User: The target is an acyl-ACP thioesterase domain-containing protein from Lactobacillaceae.

Target sequence: MAAKQFSEFHTIPFYECDVNNNITIPMLINVLILASEHQNESLGVDQAALISKYGIGWVVISYSIKINQLPKNRDTVKMTTRGTSYNRYFAYREFWLHDEQGNELVKVESIWVLMDEEKRKITPMTPEIIAPYQSEKVKRVPRLPRPKIIKDLAEADSKKIPGSLQ

Starting minibinder sequence: MEFFLDFSPAPDNSSKRVRALRLAALQLADSNPRIKAIREDGKDHVIAYLDDGTIIRMEYTEKDGPRFKVVEVRKAN

Predicted structure:
């Protein structure tokens, strides 16, 4: 059984772009997250519903962003996302941008947690919330790719902190 | 171009402050292409990693708007 995938097209407006006509990184992340929220809406588990029903919301804790090429103002891109896998506390979500020829422009991998907004505590994956995505339950969610330059530094930091990243 | 953000869940966390911090970090990365990673360092700080191995510790403040203030620089070598 494969995790549910969601896609939609987006034509880059000028207000998402910098002076060089490229979408900015904050806007790129915003439109991709919006695409995931559209999937959540289609599945009946949008952020507003989760907060009103359970006092729980999704919080991203890590991104790995790979950019082969930034789209420009007036480009139309296909945004694709899926909640690929999860364990007790973490959900792994993938995002893609493709141009109209199907070339991959951007890949984002992300780790998310559910947070009780009142208690300010991470909560376990609730079956009612996670089941609609058909995500694969795994022992460990994938370790996000890291740029080469920070790989050795990040490993040194994690050795100083007990129970650090996998 | 690759970029990595790592935000540990903060124990004392307002949703508004966390979102502002994350947006400021994305904007910092967008404005500074030499930054390859940003990690949270407690409630009020981040550590930025540059492509030459330089490590910059910055304080996050919302005084006069969300921004980062450099507090320590460690160069490779």
């Amino acid at each position: 059984m494969a995790a549910k995938q969601f896609s939609e097209f987006h034509t880059i407006p000028f207000y998402e772009c910098d002076v060089n006509n490229n979408i900015t990184i904050p806007m790129l992340i915003n439109v991709l997250i919006l695409a995931s929220e559209h999937q959540n809406e289609s599945l009946g588990v949008d952020q507003a519903a989760l907060i009103s029903k359970y006092g729980i919301g999704w919080v991203v804790i890590s991104y790995s962003i790979k950019i082969n090429q930034l789209p420009k103002n007036r480009d139309t891109v296909k945004m694709t996302t899926r909640g690929t896998s999860y364990n007790r506390y973490f959900a792994y979500r993938e995002f893609w941008l493709h141009d109209e020829q199907g070339n991959e422009l951007v890949k984002v991998e992300s780790i998310w947690v559910l947070m009780d907004e009142e208690k300010r505590k991470i909560t376990p994956m609730t079956p009612e919330i996670i089941a609609p995505y058909q995500s694969e339950k795994v022992k460990r969610v994938p370790r996000l790719p890291r740029p080469k330059i920070i790989k050795d530094l990040a490993e040194a930091d994690s050795k100083k902190i007990p129970g650090s990243l996998q | 171009m690759e970029f990595f953000l790592d935000f540990s869940p903060a124990p004392d966390n307002s949703s508004k402050r966390v979102r502002a911090l994350r947006l400021a970090a994305l904007q910092l990365a967008d404005s500074n292409p030499r930054i390859k990673a940003i990690r949270e360092d407690g409630k009020d700080h981040v550590i930025a990693y540059l492509d030459d191995g330089t490590i910059i510790r910055m304080e996050y403040t919302e005084k006069d708007g969300p921004r980062f203030k450099v507090v320590e620089v460690r160069k490779a070598n």

Reply: Every structure here, and every gain, loss or neutral effect, is computed rather than measured.

User: Summarise the binding consequence of the binder variant Asp30→Ser with Asp51→Thr.

Reply: Predicted binding is greatly reduced. In the binder's first helix, Asp30 rests against the target's Thr24, Ile25 and Pro26 and hydrogen-bonds to the Ile25 backbone, while loop residue Asp51 only grazes target Ile149. The variant cannot be placed reliably on the target. Serine may be too short to replace Asp30, but the two mutations cannot be separated. The starting design remains the parent sequence.

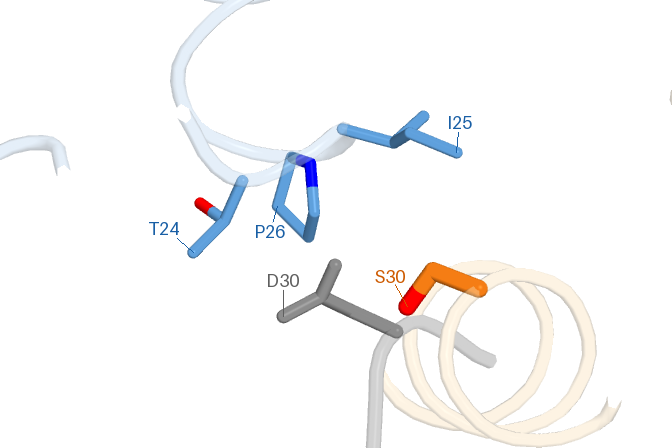
Asp30→Ser beside target Thr24, Ile25 and Pro26, with the old side chain gray, the new one orange and target residues blue. Dashes in these pictures mark polar contacts in a single prediction; the description keeps to bonds found in a majority of the models.

User: Will Phe4→Asp let the binder engage the target more strongly?

Reply: No, far less strongly, according to the prediction. Phe4, on the binder's first strand, lies against the target's Tyr63, Ser64, Leu144, Arg146 and Pro147. With aspartate, no dependable pose emerges. A short, charged side chain probably cannot cover this largely nonpolar patch and is costly to bury. The mutation is dropped.

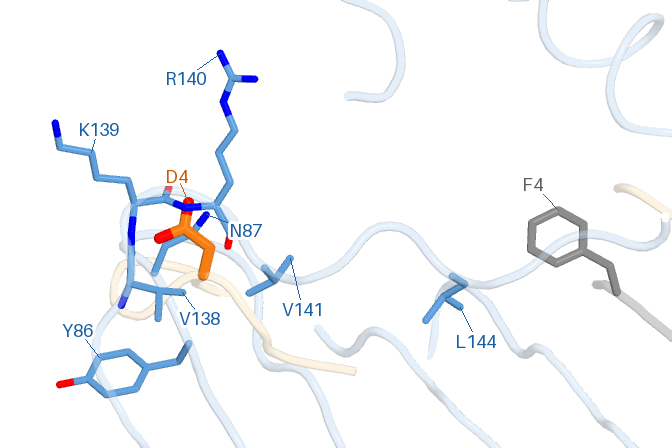
Phe4→Asp, with the variant laid onto the earlier design's pose, near target Tyr86, Asn87, Val138 to Val141 and Leu144.

User: How does Asp12→Gly with Asn13→Glu alter the way the binder recognises the target?

Reply: Predicted recognition improves greatly. In this binder loop, Asp12 forms a salt bridge with target Arg120, whereas Gly12 hydrogen-bonds to that residue through its own backbone. Asn13 brushes target Met115, and Glu13 brushes Arg120 as well. The binder shifts, bringing its Arg22 onto target Val60 and taking its Phe4 off target Tyr63. Glycine's flexibility may allow the backbone pairing, though neither mutation is tested alone. This variant becomes the parent sequence.

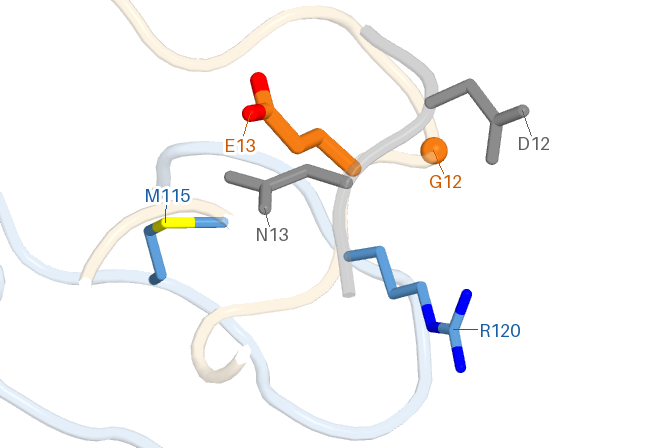
Asp12→Gly and Asn13→Glu with target Met115 and Arg120.

User: Does the Phe3→Leu variant bind the target less well than the parent sequence?

Reply: No, it is predicted to bind better. On the binder's first strand, both residues pair with the backbone of target Ile65 and rest against that residue. Elsewhere, binder Arg19 gains a hydrogen bond to the backbone of target Trp58. The smaller leucine may fit more comfortably, but the local contacts do not explain the gain. Leu3 is carried forward.

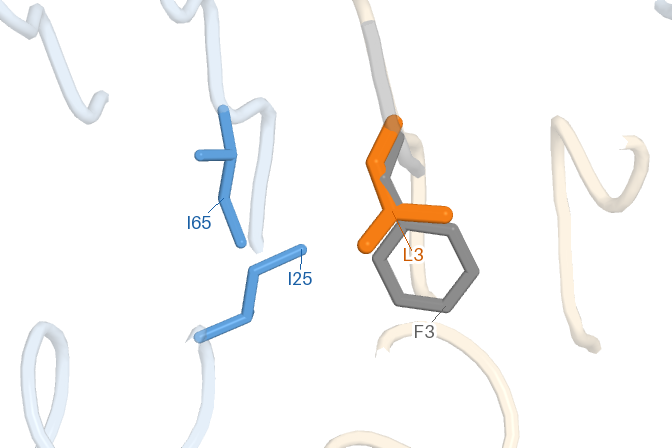
Phe3→Leu beside target Ile25 and Ile65.

User: Is the combination of Leu5→Ile, Arg22→Met and Asp30→Asn tolerated without loss of affinity?

Reply: Yes, and predicted affinity even improves. Ile5 keeps the strand's backbone bond to target Tyr63 but loses leucine's side-chain contact with it. In the binder's first helix, Met22 gives up arginine's hydrogen bond to the target's Val60 backbone and spreads across Val60, Ile61 and Tyr63, a hydrophobic surface that plausibly suits it. Asn30 keeps the hydrogen bond to target Ile25 and the contact with Pro26, but leaves Thr24.

Elsewhere, binder Ser15, Arg19 and Leu26 gain contacts with target Met115, Val59 and Tyr63 respectively, while binder Phe4 and Pro9 lose some. The credit cannot be divided, and all three mutations enter the parent sequence.

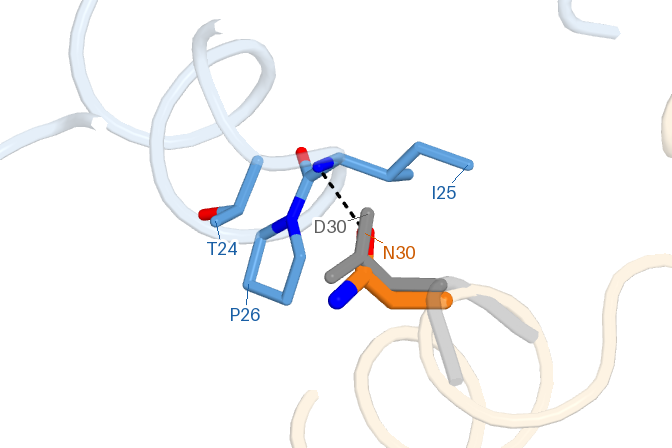
Asp30→Asn beside target Thr24, Ile25 and Pro26.

User: Summarise the binding consequence of Ser8→Pro with Leu23→Gln.

Reply: Predicted binding is essentially unaltered. Ser8, on the binder's first strand, has no lasting contact, and proline only skims target Ile61. Helix residue Leu23 grazes the target's Pro26, and glutamine also grazes the target's Asn30. Binder Pro9 gains contact with target Ile122, while binder Gly12 loses its backbone pairing with target Arg120, so these changes may offset each other. Neither mutation is kept.

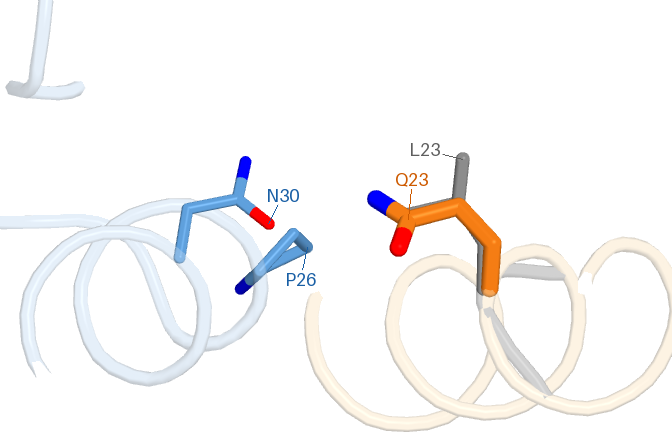
Leu23→Gln near target Pro26 and Asn30.

User: Will Phe4→Tyr let the binder engage the target more strongly?

Reply: No, about as strongly in the model. Tyrosine stays against the target's Arg146 and Pro147 and trades Leu144 for Ile150, while binder Lys36 loses touch with target Ile149. The ring seems to do the same job, with no evident benefit from the hydroxyl. Phe4 stays.

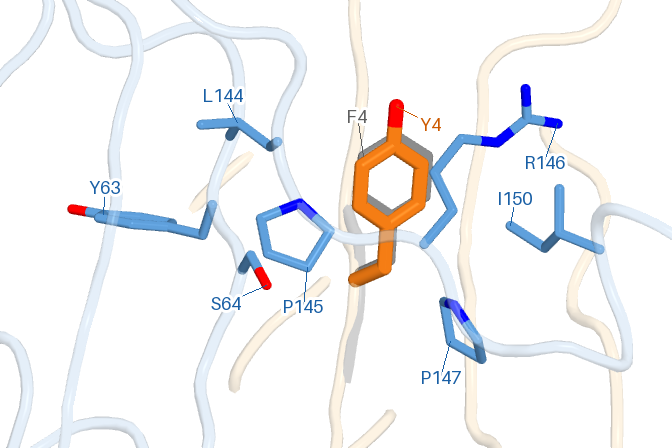
Phe4→Tyr among target Tyr63, Ser64, Leu144 to Pro147 and Ile150.

User: How does Leu3→Ile with Ile55→Val alter the way the binder recognises the target?

Reply: Predicted recognition is unchanged. Ile3 keeps the backbone pairing with target Ile65 but loses leucine's side-chain contact. On the binder's fourth strand, the shorter Val55 no longer reaches target Leu153, and binder Lys36 slips off target Ile149. These contacts appear dispensable here, but the parent sequence keeps Leu3 and Ile55.

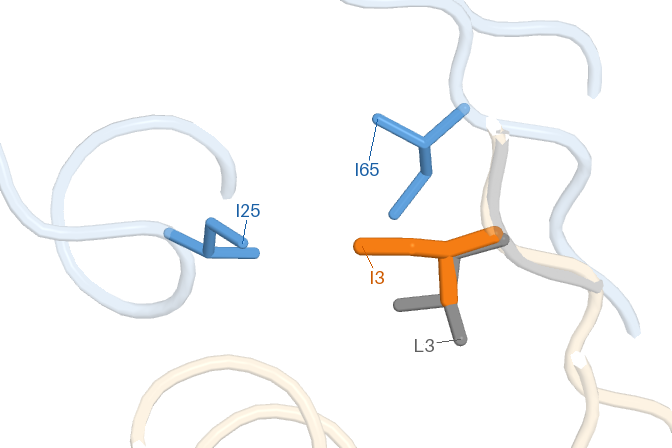
Leu3→Ile beside target Ile25 and Ile65.

User: Does the variant with Phe4→Tyr and Ser15→Ala bind less well than the parent sequence?

Reply: No, it is expected to bind just as well. Here Tyr4 keeps phenylalanine's contacts with the target's Leu144, Arg146 and Pro147. In the binder's first helix, Ala15 still rests on target Met115 but lacks the hydroxyl that bonds Ser15 to target Glu117. Binder Pro9 picks up target Ile122. Neither mutation is carried forward.

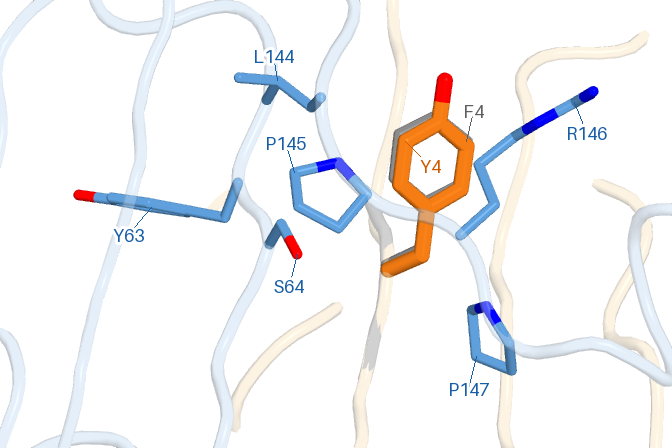
Phe4→Tyr among target Tyr63, Ser64 and Leu144 to Pro147.

User: Is Ser8→Pro on its own tolerated without loss of affinity?

Reply: Yes, with predicted affinity unchanged. Proline again makes only glancing contact with target Ile61, where serine has no steady partner. It often disrupts strands, but this position seems peripheral enough to accept it. Ser8 stays.

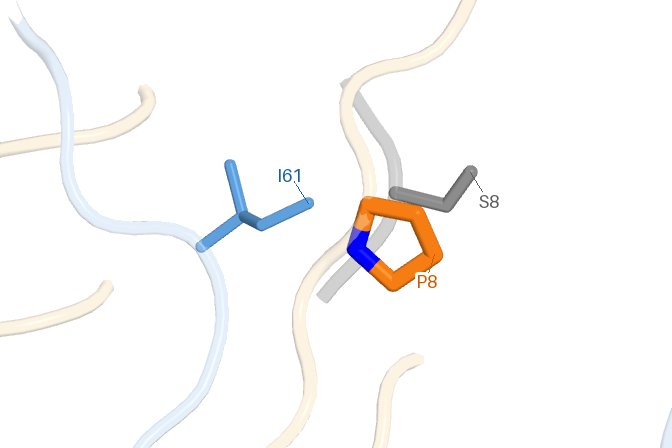
Ser8→Pro near target Ile61.

User: Summarise the binding consequence of the Lys63→Glu variant.

Reply: Computed binding is unaltered. Neither residue at this binder loop position makes persistent contact with the target, which probably explains why reversing the charge matters so little. Elsewhere, binder Arg39 no longer sits near the like-charged target Arg146, without evident benefit. The mutation is set aside.

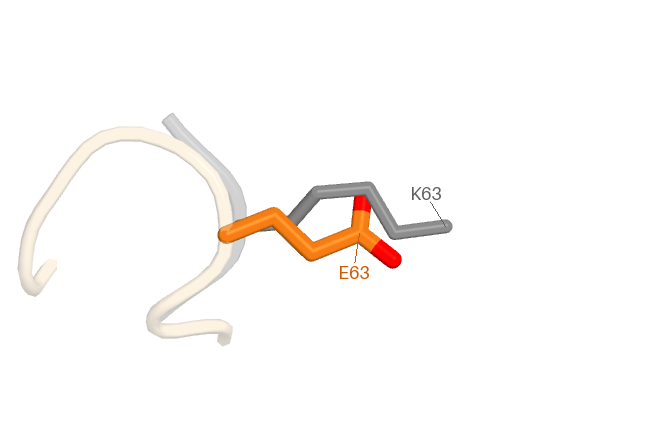
Lys63→Glu, with no target residue close enough to be drawn.

User: Will Phe4→Leu with Asp51→Asn let the binder engage the target more strongly?

Reply: No, the prediction is about the same. Leu4 covers the target's Leu144, Arg146 and Pro147, as phenylalanine does, and adds Ser64, which suggests that hydrophobic bulk matters more than aromaticity. Asn51, like aspartate, just skims target Ile149. Salt bridges appear between binder Asp6 and target Arg146, and between binder Arg39 and target Asp157, yet bring no net gain. The parent sequence stands.

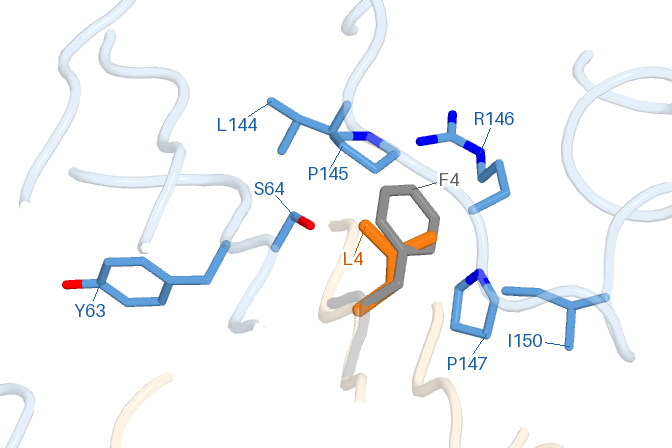
Phe4→Leu among target Tyr63, Ser64, Leu144 to Pro147 and Ile150.

User: How do Glu2→Ala, Lys36→Met and Ile47→Lys together alter recognition of the target?

Reply: Modelled recognition is unchanged. On the binder's first strand, Glu2 leans on target Pro147, whereas alanine only brushes target Ile65 and Lys66. On the second, Met36 keeps lysine's contact with target Pro147 but loses Ile149. On the third, Lys47 forms a salt bridge with target Asp157, where isoleucine has no stable contact. Gains and losses may cancel, or all be minor. None of the mutations is kept.

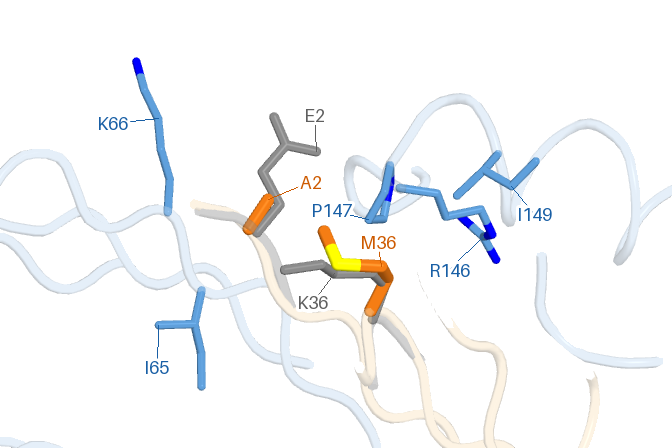
Glu2→Ala and Lys36→Met with target Ile65, Lys66, Arg146, Pro147 and Ile149.

User: Does the variant with Ala37→Tyr and Arg74→Gly bind less well than the parent sequence?

Reply: No, just as well by prediction. Ala37, on the binder's second strand, touches target Ile150, and Arg74, on its fifth, touches target Leu165. Neither replacement holds a steady contact. The binder shifts, its Phe4 reaching target Ser64 and its Arg39 leaving target Arg146, so the interface seems able to adjust around these losses. Ala37 and Arg74 stay.

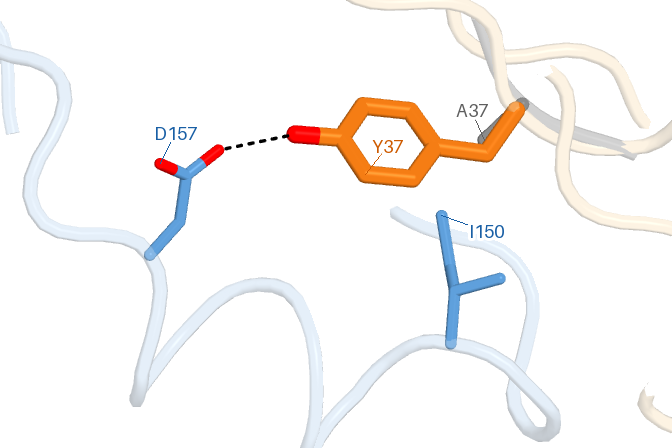
Ala37→Tyr near target Ile150 and Asp157.

User: Is Ser15→Ala alone tolerated without loss of affinity?

Reply: Yes, computed affinity holds level. Alanine keeps the contact with target Met115 and loses the hydrogen bond to target Glu117, while binder Phe4 loses target Leu144. That hydrogen bond appears to add little, perhaps because water can satisfy the glutamate just as well. Ser15 stays.

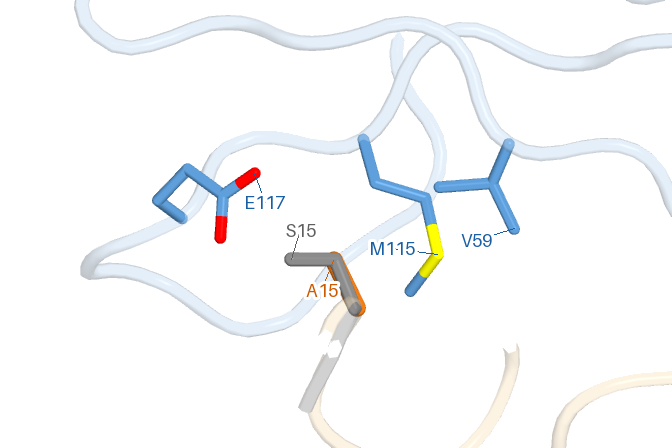
Ser15→Ala beside target Val59, Met115 and Glu117.

User: Summarise the binding consequence of Phe4→Gln, Asn30→Phe and Glu72→Tyr together.

Reply: Predicted binding is reduced. Gln4 leaves the target's Leu144, Arg146 and Pro147 for Ser64 and Pro145. Phe30 touches the target's Asp18 and Thr24 as well as Ile25 and Pro26, but loses the hydrogen bond to the Ile25 backbone. On the binder's fifth strand, Tyr72 meets target Leu153 and Ala156 and bonds to the latter's backbone, where glutamate has no lasting contact.

The binder shifts: its first strand gains contacts, but its Lys36 and Ala37 lose target Pro147, Ile149 and Ile150. A polar residue at position 4 and the missing bond at position 30 are plausible causes, though neither is isolated. The variant is dropped.

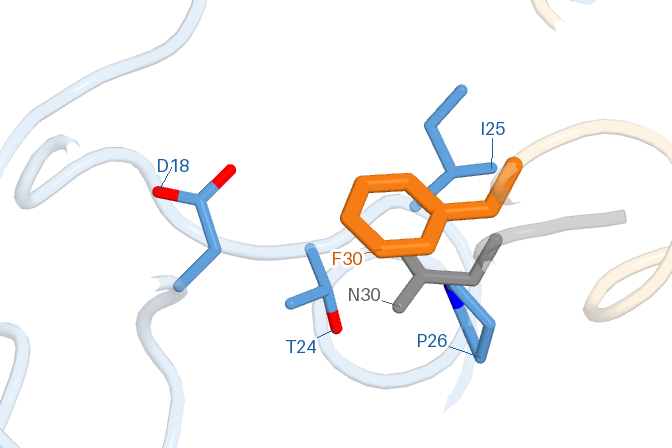
Asn30→Phe beside target Asp18, Thr24, Ile25 and Pro26.

User: Which design comes out best overall?

Reply: The parent sequence carrying Phe3→Leu, Leu5→Ile, Asp12→Gly, Asn13→Glu, Arg22→Met and Asp30→Asn. It is predicted to bind far better than the start, with a confidently modelled interface.

Final sequence: MELFIDFSPAPGESSKRVRALMLAALQLANSNPRIKAIREDGKDHVIAYLDDGTIIRMEYTEKDGPRFKVVEVRKAN

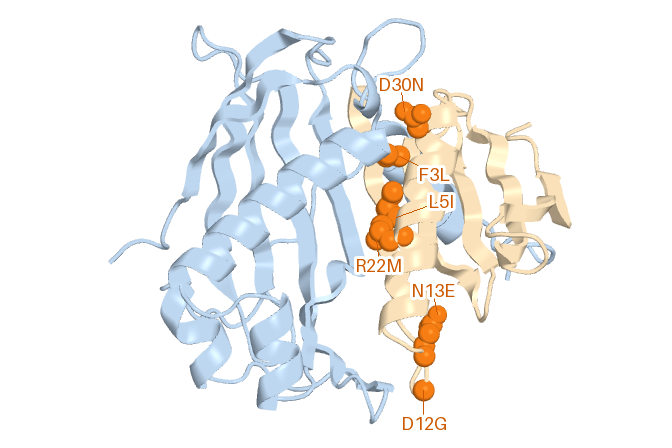
The whole final complex, with the target pale blue, the binder pale orange and side chains that differ from the start as orange spheres.

User: What does this target want from a binder?

Reply: The predictions favor a strand whose positions 1, 3, 5 and 7 pair through the backbone with target Ile67, Ile65, Tyr63 and Ile61. Binder position 3 does better with leucine than phenylalanine. Position 4 needs a sizeable hydrophobic side chain against target Leu144, Arg146 and Pro147, and phenylalanine, tyrosine and leucine all serve.

In the binder's loop, the predictions favor Gly12 with Glu13, the glycine pairing with the backbone of target Arg120. In its helix, they favor nonpolar Met22 and Leu26 around target Tyr63, and Asn30 bonding to the target's Ile25 backbone, although the gain with Met22 and Asn30 is shared with Ile5.

Avoid aspartate at binder position 4. Treat glutamine there, and serine or phenylalanine at position 30, with caution, since each appears only alongside other mutations in a variant predicted to bind worse. Extra salt bridges to target Asp157 or Arg146 bring no predicted gain in the combinations tried.